Q: The target is a C40 family peptidase from Actinomycetes: MRENKVRDSLSVAKNQKGDPYVYGAAGPNRFDCSGLTQFSYGRAGLYLPRTSDAQYRYVRHIDKSNIRRGDLMFFLNSGGVYHVGIFVGRNNGDAYILHASRPGTVVHRERVWTSQWRAGTLRRR

The starting antibody Fv, with its heavy (HC) and light (LC) chains each numbered sequentially: VH: DVKLQESGGGSVKLGGSLKLSCVVSGFTSNGPDQSWVRQTPEKRLELVAVIIPMLGFAYYPDNVKGRFTISRDNAENTLYLQMSSLKSEDTALYYCARGGYDSIALEYWGQGTSVTVSS VL: DIQLTQSPASLAVSLGQRATISCRASQSVNLGKLIKLHWYQHKPGQPPKLLIKYASKLVSGVPARFSGSGSGTDFTLNIHPVEEEDTATYYCQHSHGFSLTFGGGTKLEIK

The predicted pose of the binder on its target:
Amino acid sequence: MRENKVRDSLSVAKNQKGDPYVYGAAGPNRFDCSGLTQFSYGRAGLYLPRTSDAQYRYVRHIDKSNIRRGDLMFFLNSGGVYHVGIFVGRNNGDAYILHASRPGTVVHRERVWTSQWRAGTLRRR
Amino acid sequence: DVKLQESGGGSVKLGGSLKLSCVVSGFTSNGPDQSWVRQTPEKRLELVAVIIPMLGFAYYPDNVKGRFTISRDNAENTLYLQMSSLKSEDTALYYCARGGYDSIALEYWGQGTSVTVSS
Amino acid sequence: DIQLTQSPASLAVSLGQRATISCRASQSVNLGKLIKLHWYQHKPGQPPKLLIKYASKLVSGVPARFSGSGSGTDFTLNIHPVEEEDTATYYCQHSHGFSLTFGGGTKLEIK
Repeated sequence: MRENKVRDSLSVAKNQKGDPYVYGAAGPNRFDCSGLTQFSYGRAGLYLPRTSDAQYRYVRHIDKSNIRRGDLMFFLNSGGVYHVGIFVGRNNGDAYILHASRPGTVVHRERVWTSQWRAGTLRRR
Repeated sequence: DVKLQESGGGSVKLGGSLKLSCVVSGFTSNGPDQSWVRQTPEKRLELVAVIIPMLGFAYYPDNVKGRFTISRDNAENTLYLQMSSLKSEDTALYYCARGGYDSIALEYWGQGTSVTVSS
Repeated sequence: DIQLTQSPASLAVSLGQRATISCRASQSVNLGKLIKLHWYQHKPGQPPKLLIKYASKLVSGVPARFSGSGSGTDFTLNIHPVEEEDTATYYCQHSHGFSLTFGGGTKLEIK
């Protein structure tokens, strides 16, 4: 089922916690933001293109209120999509992301710092 | 050759405003985090603000939040700190600092600009 | 938030001997296998200078007499042999969330 594969993608990504951020990397033990999502989904049998902007164009866009654990969070500015990560749930109303954010960090869970993001999913319907 | 140069320090009255500048040269990328760090008269080093270009986000410690604004002009390679509602505890030597291309450790520092807040 | 406590607050070391500076964190500063603790030297009239990153990685251009060690909560900066030019205040620093925290500093003097 597609639903199970999206859930499995999150499980793969969770297993990458502690792996360093490296620009241009897409696994197996180093990642940039879209490299982590591509690797994690790919290991679960779901295709994602390499870049965050291409991933945004590829996935089905959904309302933020409908995002579910394992779906994708896309961060945009006037120049387009600049960051992507995996939604891991809410705590006290705050959304949380699993991502590879920037040099000097590792794959980790983090409170989302802005409301300016859009939800995307590979779940059907 | 990387260089950071602060300017805009000076004496200002309680409740006043001041804008600090930091010109950055020798970098080919604006992706690394950029920070203002101050040294208090007690020789403590404190983060004042950081801009995180890769996340489009600026962070402020609680003691300056709402009073200070970090910003940058990429065309001029200049980092700014707008300070307002200044308090005596804001008296310090203000450094701009920048991470390297592969870490957030503060690899590059300017010489600092002095801010004195007096009654 | 993580507090960094340095000890001693100051020390005087004879030329050519070993200086040992401690930094203790209130919680682990590891993020996975990454140790987010760094050491800086601050000489009078100069900006701070990064010496050691990730607890033990010597920054290019820093003399080999500087070394760092530790993991989790307990960290050490060693200077051996100590030279006249090492008169400075030394700070440890940790990054957490979006913030940076510095230790209170350790002043080193050469006797």

A: Every structure and binding outcome here is a prediction from modelled complexes, not a measurement.

Q: Does the LC L31Y mutant lose affinity for the target?

A: No, predicted affinity is preserved. In CDR-L1, Leu31 rests against the target's Val106 and His108, whereas the larger tyrosine finds no steady partner. Elsewhere, LC Lys33 gains a salt bridge to target Asp19 and HC Ile104 a backbone hydrogen bond to target Gly104, while HC Met54 leaves target Tyr21. These shifts may cancel out. The starting design remains the incumbent.

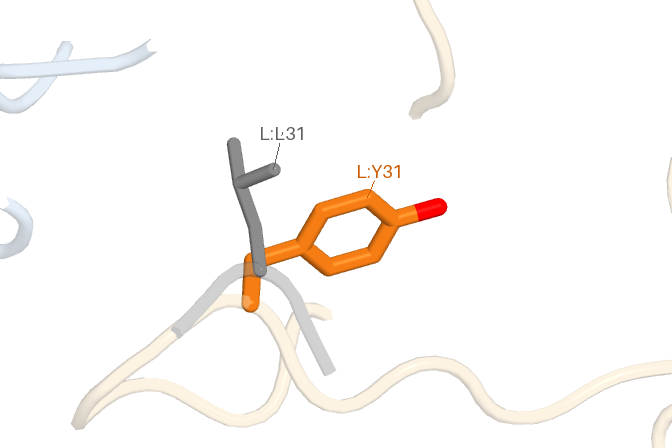
LC L31Y, with the old binder laid onto the new pose, the old side chain gray and the new one orange; target residues, blue in these close-ups, are too distant to be drawn. Each close-up shows one of several predicted models, with close polar atoms joined by dashes; the text goes by what most predictions agree on, which may be fewer bonds.

Q: Is HC I104W expected to keep, gain or lose binding?

A: It is likely to keep it. Ile104, in CDR-H3, only grazes the target's Arg102, Pro103 and Gly104. Tryptophan's broad ring reaches target Thr105, Val106 and His108, and HC Ser103 gains hydrogen bonds to the backbone of target Pro103 and Gly104. HC Met54 again loses target Tyr21. The added contact brings no net benefit, so isoleucine stays.

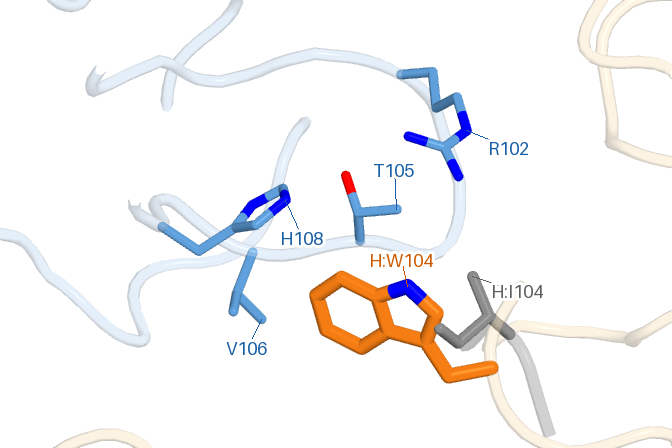
HC I104W, with the old binder laid onto the new pose, beside target Arg102, Thr105, Val106 and His108.

Q: Does HC I52T improve affinity?

A: No, predicted affinity drops sharply. Ile52, in CDR-H2, lies against target Arg102, which also forms a salt bridge with HC Asp33. The threonine mutant cannot be placed reliably on the target, so its contacts are unknown. A smaller, more polar side chain probably gives too little support to the arginine's long hydrocarbon stem. Isoleucine is retained.

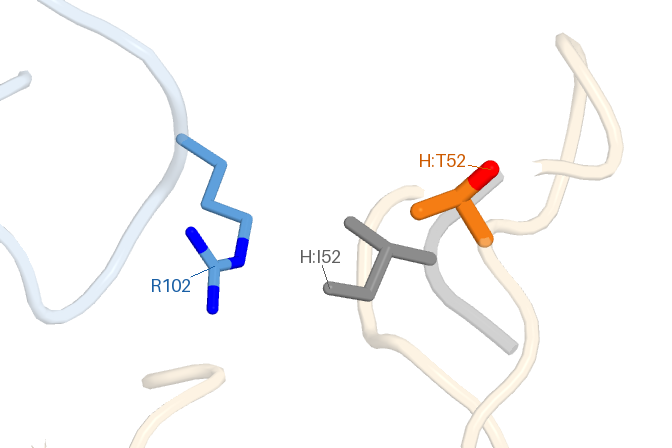
HC I52T, laid onto the earlier design's pose, beside target Arg102.

Q: What verdict would you give HC F57Y?

A: Neutral; computed binding is flat. Phenylalanine and tyrosine at this CDR-H2 position both lean on target Trp113. The ring seems to supply the contact, and the added hydroxyl picks up no partner. The incumbent stands.

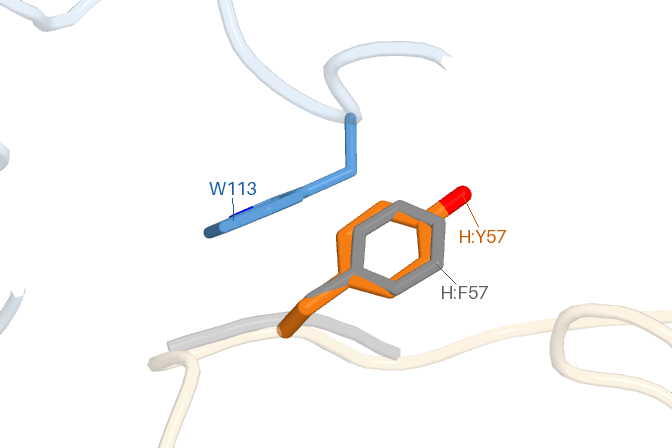
HC F57Y beside target Trp113.

Q: Is it true that HC G56N would leave binding unaffected?

A: No, predicted binding rises greatly. Gly56, in CDR-H2, hardly reaches target Tyr82, while asparagine settles against it. Across the interface, LC Tyr54 also comes to lie against target Gly104. Asparagine tolerates many of the backbone shapes that glycine adopts, so it may add surface against the aromatic ring without straining the loop. This mutant becomes the incumbent.

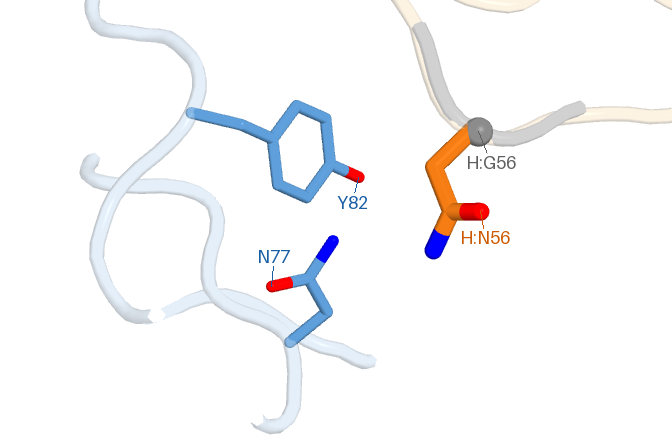
HC G56N beside target Asn77 and Tyr82.

Q: True or false: with HC I104M added, the antibody no longer binds as well as the incumbent.

A: True, it is predicted to bind far less well. In the incumbent, HC Ile104 sits against target Gly104. Methionine keeps that contact, adds a backbone hydrogen bond there and reaches target Thr105. But LC Leu34 loses Thr105, and LC Tyr54 loses both its packing and its hydrogen bond with the target's Gly104 backbone. Methionine may unsettle the light chain's hold on this loop. Size alone is an unlikely cause, since tryptophan is tolerated in the starting design. Isoleucine stays.

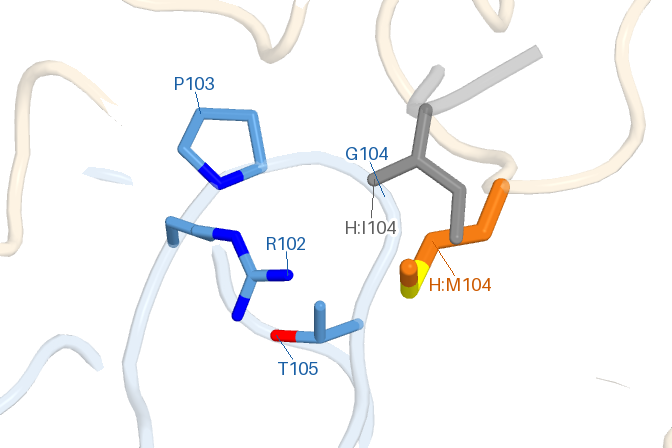
HC I104M beside target Arg102, Pro103, Gly104 and Thr105.

Q: Does the HC Y101E mutant lose affinity?

A: No, it gains predicted affinity. This CDR-H3 position only brushes target Pro103, whether it holds tyrosine or glutamate, so the contacts do not explain the gain. The new incumbent carries HC G56N/Y101E.

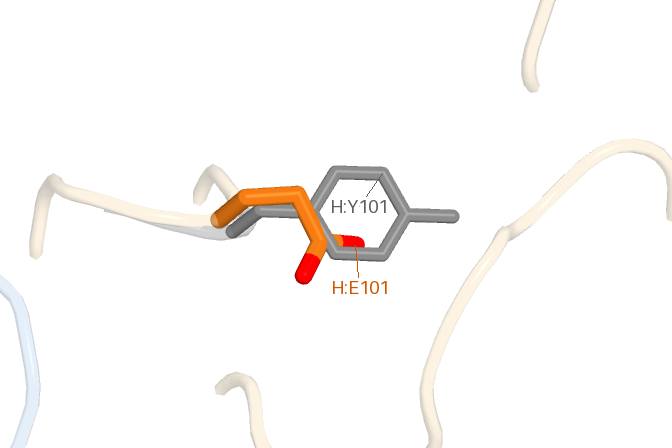
HC Y101E, with no target residue near enough to be drawn.

Q: Should HC F57L keep, gain or lose binding?

A: It is expected to keep it. Leucine takes over phenylalanine's contact with target Trp113, and HC Ile104 additionally touches target Thr105. A nonpolar side chain apparently serves here even without an aromatic ring. With nothing gained overall, Phe57 remains.

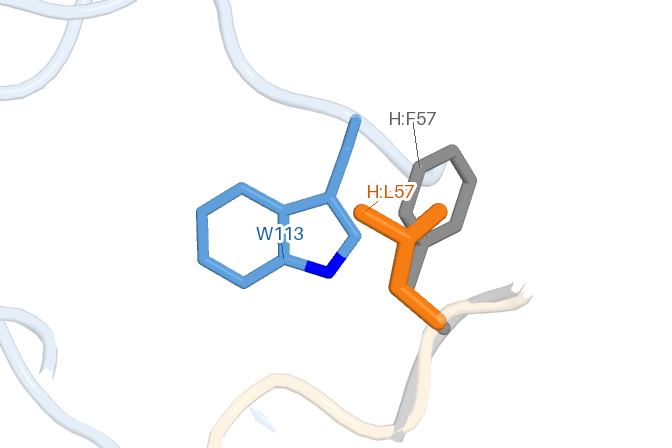
HC F57L beside target Trp113.

Q: Does HC L55Y improve affinity?

A: No, modelled affinity falls steeply. Leu55, in CDR-H2, nestles among the target's His83, Ser101 and Trp113, while its backbone hydrogen-bonds to target Tyr82 and Trp113. Tyrosine keeps those bonds, adds others to target Ser101 and Glu110, and presses against Arg102 and Glu110 as well. However, it gives up His83, and LC Phe98 loses Glu110. The long, rigid ring probably fits this pocket poorly, and new hydrogen bonds need not repay the cost of stripping water from polar groups. Leucine stays.

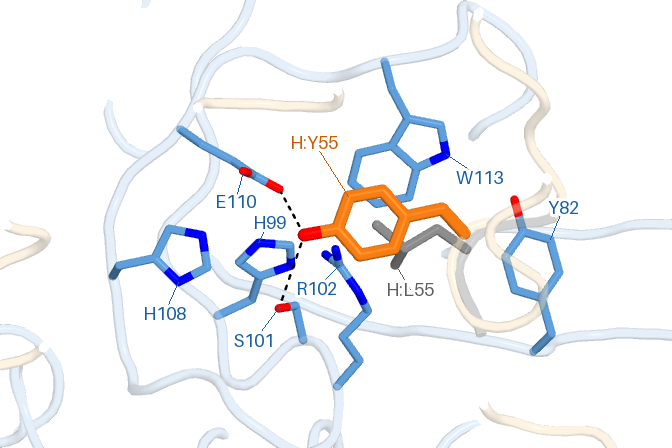
HC L55Y among target Tyr82, His99, Ser101, Arg102, His108, Glu110 and Trp113.

Q: What is the verdict on HC F57E?

A: Unfavourable; predicted binding goes down. Glutamate still touches target Trp113, as phenylalanine does, but HC Asp102 loses a backbone hydrogen bond to target Gly104, and LC Phe98 leaves target Glu110. Since phenylalanine, tyrosine and leucine all serve here, the likely problem is a charged group where the tryptophan prefers a hydrophobic neighbour. The incumbent is unchanged.

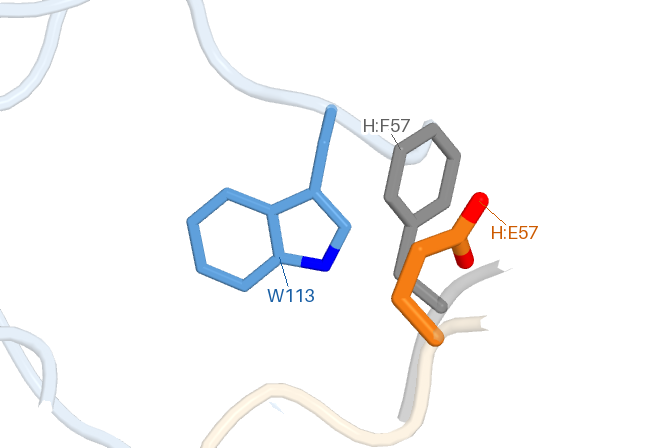
HC F57E beside target Trp113.

Q: Would LC G97A leave binding unaffected?

A: Yes, essentially unaffected in the prediction. In CDR-L3, glycine and alanine alike make only glancing contact with target Glu110. The extra methyl seems to find room but nothing useful to do, and it is not carried forward.

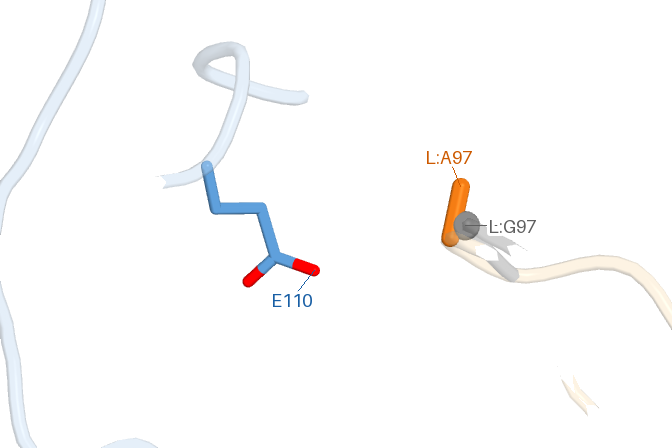
LC G97A beside target Glu110.

Q: True or false: with HC L55G, the antibody binds less well than the incumbent.

A: True, predicted binding is much weaker, and no dependable binding arrangement emerges. Glycine removes the side chain that lies against target His83, Ser101 and Trp113. Its flexibility may also loosen the backbone that bonds to target Tyr82 and Trp113. Together with the tyrosine result, this suggests a pocket that needs filling with something close to leucine's size and shape. Leu55 is kept.

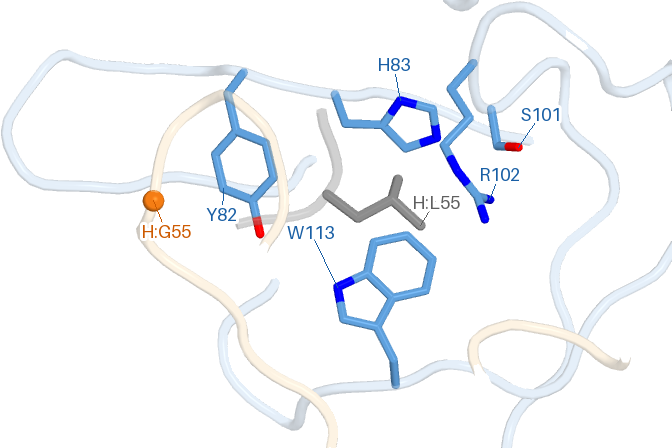
HC L55G, laid onto the earlier design's pose, among target Tyr82, His83, Ser101, Arg102 and Trp113.

Q: Does HC F57Y lose affinity now that the incumbent carries HC G56N/Y101E?

A: No, computed affinity is preserved. Tyrosine again matches phenylalanine's contact with target Trp113, and having asparagine next door does not appear to give its hydroxyl a role. Phenylalanine stays.

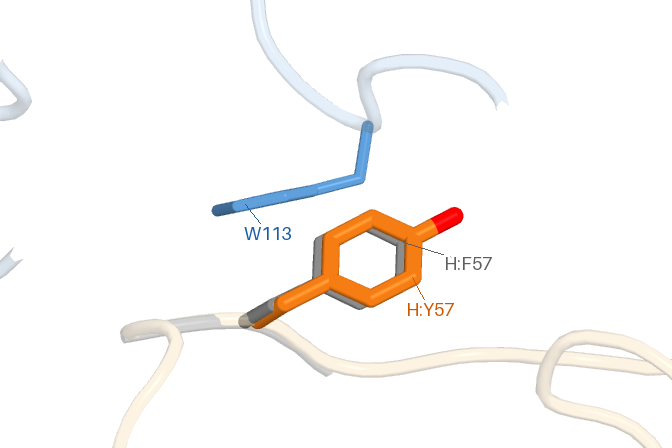
HC F57Y, in the HC G56N/Y101E background, beside target Trp113.

Q: Is LC G32E likely to keep, gain or lose binding?

A: It is predicted to gain binding. Gly32, in CDR-L1, has no consistent contact with the target. Glutamate reaches target Lys17, Gly18 and Val106, although HC Asp102 loses its backbone hydrogen bond to target Gly104. The wider footprint plausibly outweighs that loss. A negative charge near the lysine may also help, but the model shows packing rather than a salt bridge. This mutant becomes the incumbent.

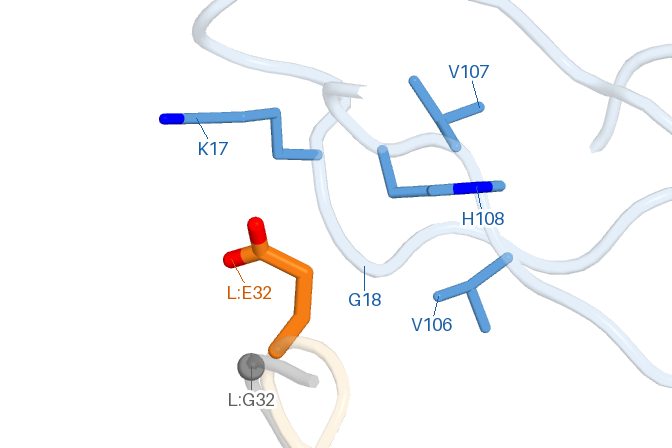
LC G32E beside target Lys17, Gly18, Val106, Val107 and His108.

Q: Which design is best overall?

A: The one carrying HC G56N/Y101E and LC G32E. It is predicted to bind far better than the starting design, and its interface is modelled with confidence. Its sequence is: VH: DVKLQESGGGSVKLGGSLKLSCVVSGFTSNGPDQSWVRQTPEKRLELVAVIIPMLNFAYYPDNVKGRFTISRDNAENTLYLQMSSLKSEDTALYYCARGGEDSIALEYWGQGTSVTVSS VL: DIQLTQSPASLAVSLGQRATISCRASQSVNLEKLIKLHWYQHKPGQPPKLLIKYASKLVSGVPARFSGSGSGTDFTLNIHPVEEEDTATYYCQHSHGFSLTFGGGTKLEIK

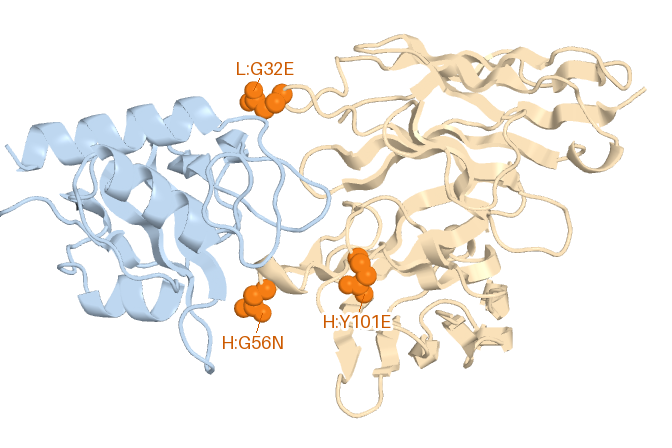
The whole final complex, with the target pale blue, the binder pale orange and the side chains that differ from the start as orange spheres.

Q: What does this target want from a binder?

A: The predictions favour a closely fitted CDR-H2. That means leucine at HC 55 for the pocket formed by target His83, Ser101 and Trp113, isoleucine at HC 52 against target Arg102, and asparagine at HC 56 against target Tyr82. HC 57 needs a largely hydrophobic side chain beside target Trp113, with phenylalanine, tyrosine and leucine about equal.

Around that core, they favour glutamate at LC 32, reaching target Lys17, Gly18 and Val106, and at HC 101, for reasons that remain unclear. HC Ile104, LC Leu34 and LC Tyr54 hold the target loop from Gly104 to Val106. The salt bridge from HC Asp33 to target Arg102 and the contacts of HC Met54 and LC Phe98 also belong to the final interface, though no substitution tests them. LC 31 tolerates tyrosine and LC 97 alanine, without benefit.

The predictions argue against threonine at HC 52, glycine or tyrosine at HC 55, glutamate at HC 57 and methionine at HC 104. They reward new contacts at two former glycines near the target, but not extra contacts that come with a loosened light-chain grip.